Tuning a nanobody against a lipocalin-like protein

The target is a lipocalin-like protein from Bacteroidota: MNRIYLISLIILLNISCNGFGPVDMSIETENFKISQDELLGKWKMDSFSYKYLSSFKNDSIIIEFKNDSTFILNTSSKLFDNKIDNTTVKGTWKIESFKREKSIILNFKDNISKELQIYKNDKDFQLWHFLSDPDSGERIRFLR

The starting nanobody, numbered sequentially like the target, is: EVQLVESGGGLVQAGGSLRLSCVASGIILDDDILAWYRQPPGNERDWVATIFEDVKNYADSVKGRFTVSRDNAKNTLYLQMNSLEPEDTATYYCWDHDNEIWGQGTLVTVSS

Predicted structure:
Amino acid sequence: MNRIYLISLIILLNISCNGFGPVDMSIETENFKISQDELLGKWKMDSFSYKYLSSFKNDSIIIEFKNDSTFILNTSSKLFDNKIDNTTVKGTWKIESFKREKSIILNFKDNISKELQIYKNDKDFQLWHFLSDPDSGERIRFLR
Amino acid sequence: EVQLVESGGGLVQAGGSLRLSCVASGIILDDDILAWYRQPPGNERDWVATIFEDVKNYADSVKGRFTVSRDNAKNTLYLQMNSLEPEDTATYYCWDHDNEIWGQGTLVTVSS
């Protein structure tokens, strides 16, 4: 599925996917190389993501990946269930590959594990989490 | 009042093994994100390993040779170091991310 984000959205939202345009047709879903160093630093959740969240926060939602395999997120793991809160949490992260796709696995307290899928657009990366079936297009996105 | 105390360092020949310990007092380590760092002579501290619940992560330079673990009953973090190389020579520190406290360090010297 090339352009998983755009293609999935177009299939699900035929007319609305035309509004997203073909510019995202270059997003790669697999067969790219990435190192942990390329993911380090702060990533900001974009405004698109708020479409599918049940709450809002004035401050940007930011995840920061550190070179000691830890992360800081200024909301709880409930974000991955469409809810923002006023907490800040820490956990560990790693890159995993499955069937040539690459993901960040986030480990939160109490053995809670969440996934951010890694997508590449030319030399840029985007980190997505689908909130329901990928065909619905409902997702959060972290960009830098 | 809160302390982390490392021990188990020493002089070892290349190819040898050492086990480092980090004992906590004044806090309980059970759920904390814990890490080992090392500072080679004249250099900055480098990350070695992190443990969080059952999840363990390692720097590329030590993967397959070092194992981080903990014993919650003894409130102790461990680093098992195998197949030691001269480049592993450093002062080793434990770090508690939740409480943001460092240990005092234990020196490991690996001779060729």

Every structure and binding effect here comes from computation, not from experiment.

What is the predicted net effect on binding when the starting design takes on N57->L + E100->N? Result: a large net loss. Originally, binder N57 rests against target S69, and binder E100 forms a salt bridge with target K90. The variant gives up both a polar amide at 57 and the charge at 100, and it has no reliable modelled pose. This design alone cannot divide the blame between the substitutions.

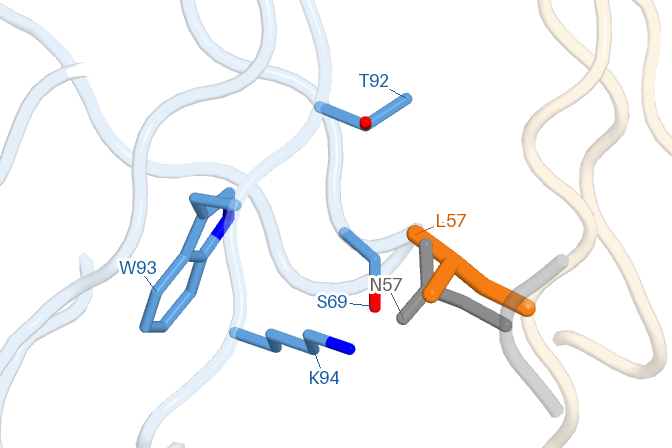
N57->L near target S69, T92, W93 and K94, with the old side chain in gray, the new one in orange and target residues in blue. Only one of the repeated predictions is pictured each time, with dashes for its possible hydrogen bonds; only those that persist from model to model count as bonds in the text.

Would you expect E53->D to improve, impair or maintain binding? Result: it likely impairs binding. Binder E53 lies along target K109 and D110 and hydrogen bonds to the backbone of D110 and N111. The shorter aspartate keeps those bonds but leans on N111 instead. Losing the packing against K109 and D110 may be the cost in this setting.

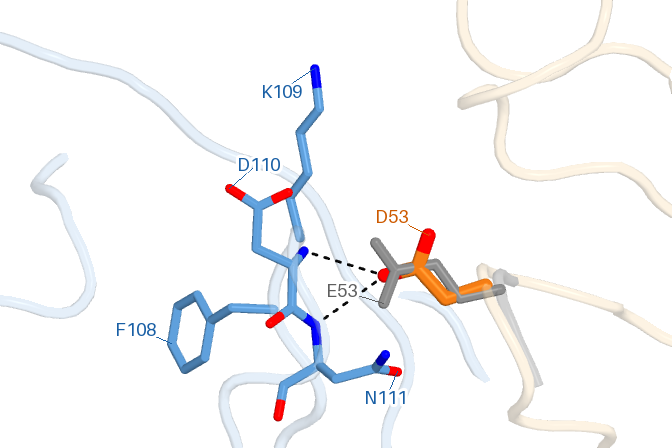
E53->D beside target F108, K109, D110 and N111.

What's the likely effect of N57->L alone? Result: likely a loss in binding. Leucine still meets target S69 and extends to T92 and K94. Elsewhere, binder Y37 gains packing against target D68, while binder E53 loses it against target D110. A purely hydrophobic side chain may be a poor partner for this polar patch. The loss is milder than in the first design, suggesting that E100->N does additional damage there.

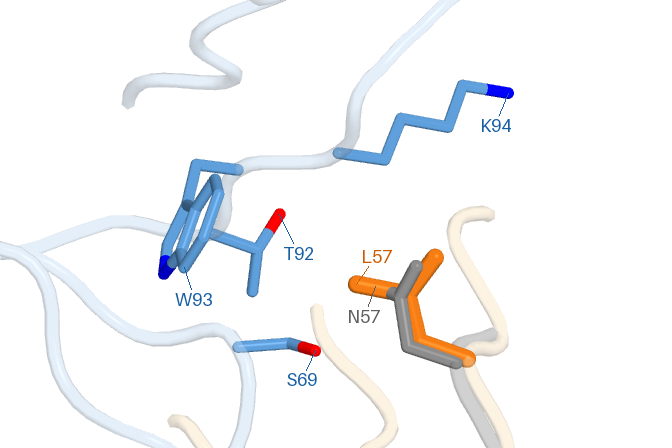
N57->L with target S69, T92, W93 and K94.

If we make V55->A, do we lose predicted affinity? Result: no, we gain it, and this design replaces the start as the incumbent. Alanine touches target N107 just as valine does, while binder H97 loses its backbone hydrogen bond to target K90. The contacts do not explain the gain, though a smaller side chain may sit more easily against N107.

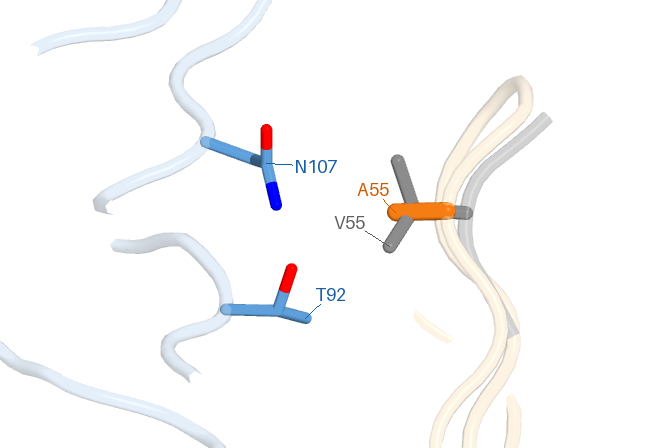
V55->A next to target T92 and N107.

What's the predicted effect of A55->L on binding? Result: negative, and strongly so. Leucine keeps alanine's contact with target N107. The model even adds a backbone hydrogen bond from binder H97 to target K90, and salt bridges from binder D98 and E100 to target K109 and K90, respectively. With alanine ahead of valine and far ahead of leucine, a reasonable inference is that bulk is unwelcome here.

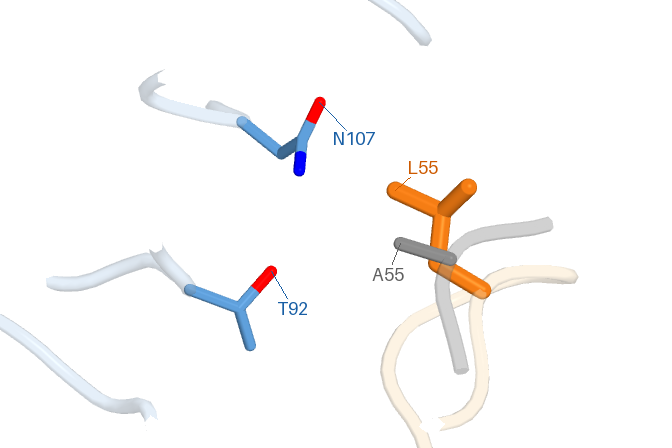
A55->L next to target T92 and N107.

What net change in binding is expected from T50->Y + D54->T? Result: a large net loss. In the incumbent, binder T50 hydrogen bonds to the backbone of target D68, and binder D54 only grazes target N111. The variant cannot be placed on the target with confidence. Tyrosine may be too large for threonine's spot, but the effects of the two substitutions cannot be separated.

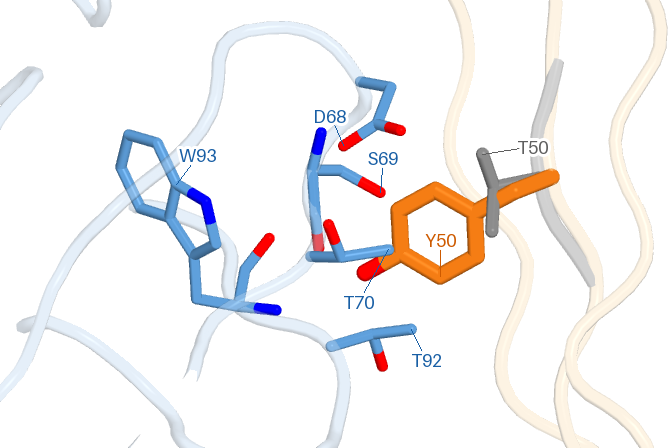
T50->Y, overlaid on the earlier design's pose, near target D68, S69, T70 and T92.

Is I33->V expected to improve, impair or maintain binding? Result: it likely impairs binding severely. Binder I33 nestles against target K90 and G91. Valine, one carbon smaller, loses that packing and merely brushes target T70 and T92, although binder H97 recovers its backbone bond to target K90. Glycine has no side chain, so isoleucine plausibly supplies the reach needed to cover the strand at G91.

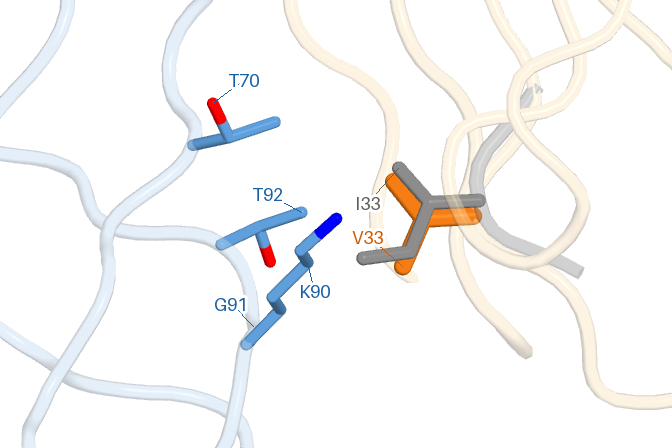
I33->V among target T70, K90, G91 and T92.

What is H97->F likely to do? Result: likely weaken binding. Binder H97 sits against target T70. Phenylalanine keeps that contact, adds one with target D68 and makes a backbone hydrogen bond to target K90. Its ring, however, has no polar atoms to offer the acidic D68, which may be why the broader contact does not pay off.

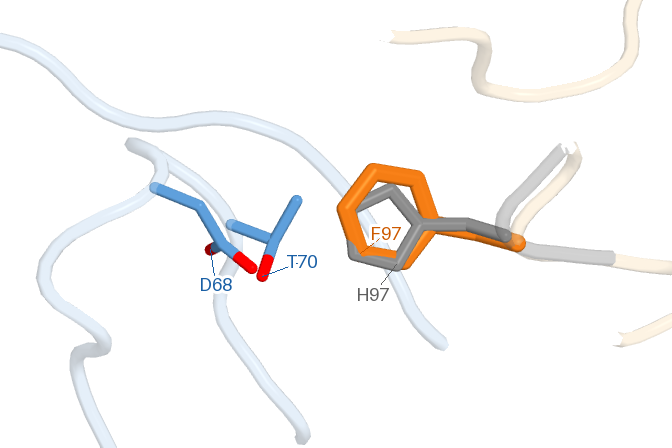
H97->F beside target D68 and T70.

Does F52->L cost us predicted affinity? Result: no, we gain it, and the new incumbent carries F52->L + V55->A. Leucine covers the same target residues as phenylalanine: G91, T92, N107, F108 and K109. Binder D98 gains a salt bridge with target K109, and binder H97 regains its backbone bond to target K90, though binder D31 now lies near the like-charged target D110. The smaller, more flexible side chain may let the surrounding loops settle better.

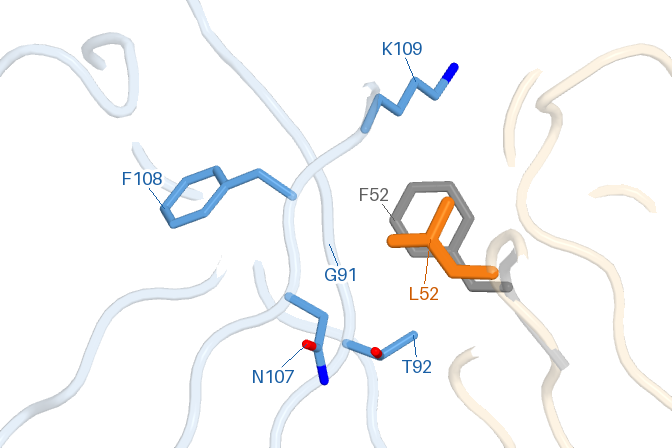
F52->L against target G91, T92, N107, F108 and K109.

What's the modelled effect of T50->K + L52->F? Result: negative, by a wide margin. The substitutions remove the binder threonine that bonds to the backbone of target D68 and restore phenylalanine over target G91 and T92. No dependable pose emerges. Phenylalanine is already the less favored choice at 52, but earlier designs dock with it, so the long, charged lysine is the likelier reason the pose is lost.

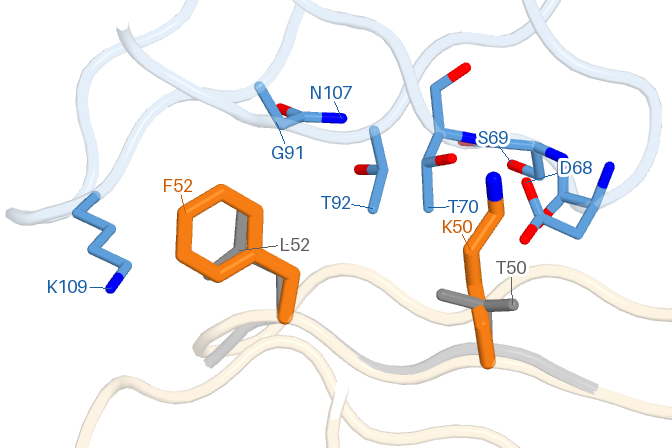
T50->K + L52->F, overlaid on the earlier design's pose, with target D68, S69, G91, T92 and K109.

On the current incumbent, should E53->D improve, impair or maintain binding? Result: it likely maintains binding, and E53 stays. As before, aspartate keeps the hydrogen bonds to the backbone of target D110 and N111 and shifts its packing from K109 and D110 to N111. The same exchange is costly in the starting design, so its price seems to depend on the rest of the binder in a way these contacts do not reveal.

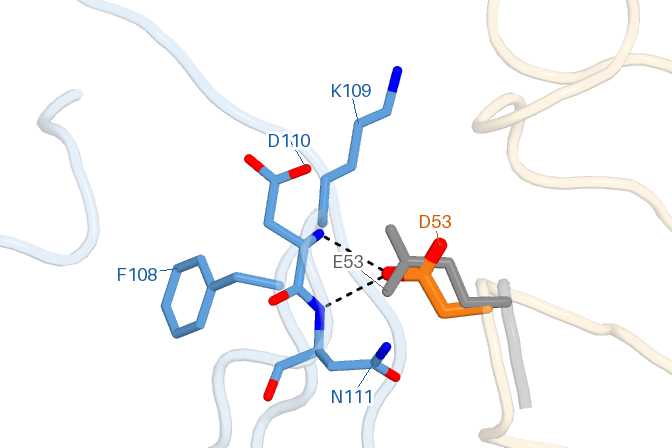
E53->D alongside target F108, K109, D110 and N111.

What's the likely effect of D31->N + N57->H? Result: likely a gain in binding, and both substitutions join the incumbent. Binder N31 still touches target K109, giving up aspartate's salt bridge but also its like-charge encounter with target D110. Binder H57 trades a hydrogen bond with target S69 for one with T92 and spreads across S69, T92 and K94. Meanwhile, binder W47 loses its bond to the backbone of target D68. Histidine covers the patch that leucine does while offering it a polar partner, which may help, but neither substitution can be credited alone.

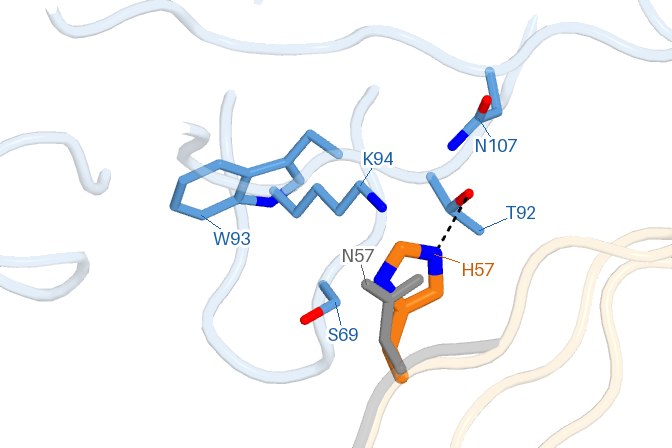
N57->H with target S69, T92, W93, K94 and N107.

Is E100->Y likely to harm binding? Result: no, it is likely neutral, and the incumbent keeps E100. The salt bridge with target K90 becomes a hydrogen bond, and binder H57 picks up packing against target W93 and a bond to its backbone. A negative charge therefore seems dispensable at 100. Reach may matter more, since the short asparagine in the first design appears to hurt.

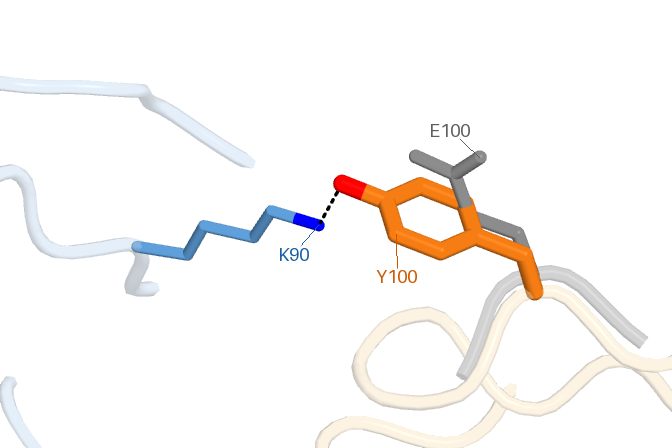
E100->Y beside target K90.

What is the predicted net effect of I33->R? Result: a large net loss in binding. The isoleucine lying over target K90 and G91 gives way to a long, positively charged side chain, and the model finds no convincing placement for the binder. Crowding and repulsion from K90 are both plausible causes. Taken with the valine design, this suggests a closely fitted spot that accepts little change in size.

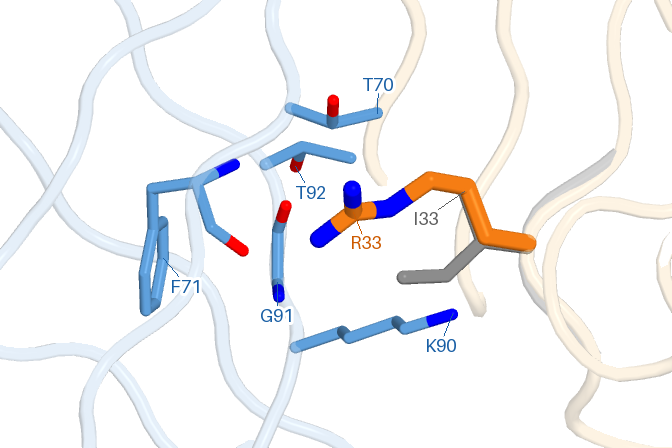
I33->R, overlaid on the earlier design's pose, among target T70, F71, K90, G91 and T92.

Would you estimate that N31->K improves, impairs or maintains binding? Result: it likely maintains binding, so N31 stays. Lysine leaves target K109 to lie against target D110 and form a salt bridge with it, while binder H57 adds a hydrogen bond to the backbone of target W93. The new charge pair may simply offset the lost contact, as salt bridges exposed to water often contribute little.

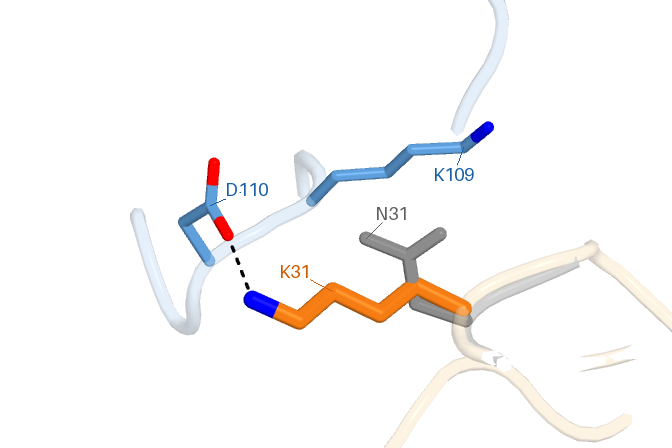
N31->K near target K109 and D110.

What's the likely effect of N31->D + H97->D? Result: likely no real change, and neither substitution is kept. Binder D31 restores the salt bridge with target K109 but sits near the acidic target D110. Binder D97 keeps the backbone bond to target K90 and adds a salt bridge with it, yet loses histidine's contact with target T70 and lies near the acidic target D68. Binder L52 also slips off target K109. Each aspartate brings both attraction and repulsion, which may roughly cancel, though their separate effects are unknown.

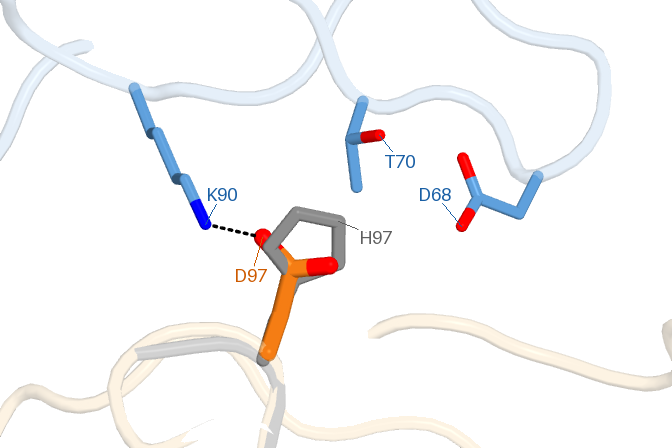
H97->D with target D68, T70 and K90.

The best design overall carries D31->N + F52->L + V55->A + N57->H, has a confidently modelled interface and is predicted to bind far better than the start: EVQLVESGGGLVQAGGSLRLSCVASGIILDNDILAWYRQPPGNERDWVATILEDAKHYADSVKGRFTVSRDNAKNTLYLQMNSLEPEDTATYYCWDHDNEIWGQGTLVTVSS

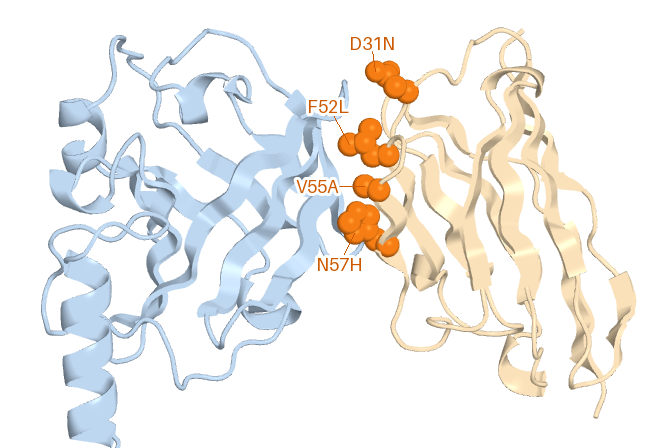
The final complex, with the target in pale blue, the binder in pale orange and the side chains that differ from the start as orange spheres.

The predictions favor a binder that lays well-sized hydrophobic side chains over the target strands at K90 to T92 and N107 to K109. Among the residues tried, that means isoleucine at binder position 33, leucine at 52 and a small alanine at 55. Polar residues surround this core. Binder Y37 and T50 hydrogen bond to target D68, with binder W47 packed alongside, and binder E53 holds the backbone of target D110 and N111. Binder H97 meets target T70 and K90, while binder D98 and E100 pair with target K109 and K90. Histidine at binder position 57 is favored in combination with asparagine at 31.

There appears to be freedom at binder position 31, where lysine does about as well, and at 100, where tyrosine still reaches target K90. The predictions argue against shortening or charging position 33, adding bulk at 55, and putting purely hydrophobic side chains at 57 or 97. Large residues at 50 also look risky, though they appear only in paired substitutions. Extra contacts alone are a poor guide on this target, where the favored designs combine a close fit with polar partners for polar groups.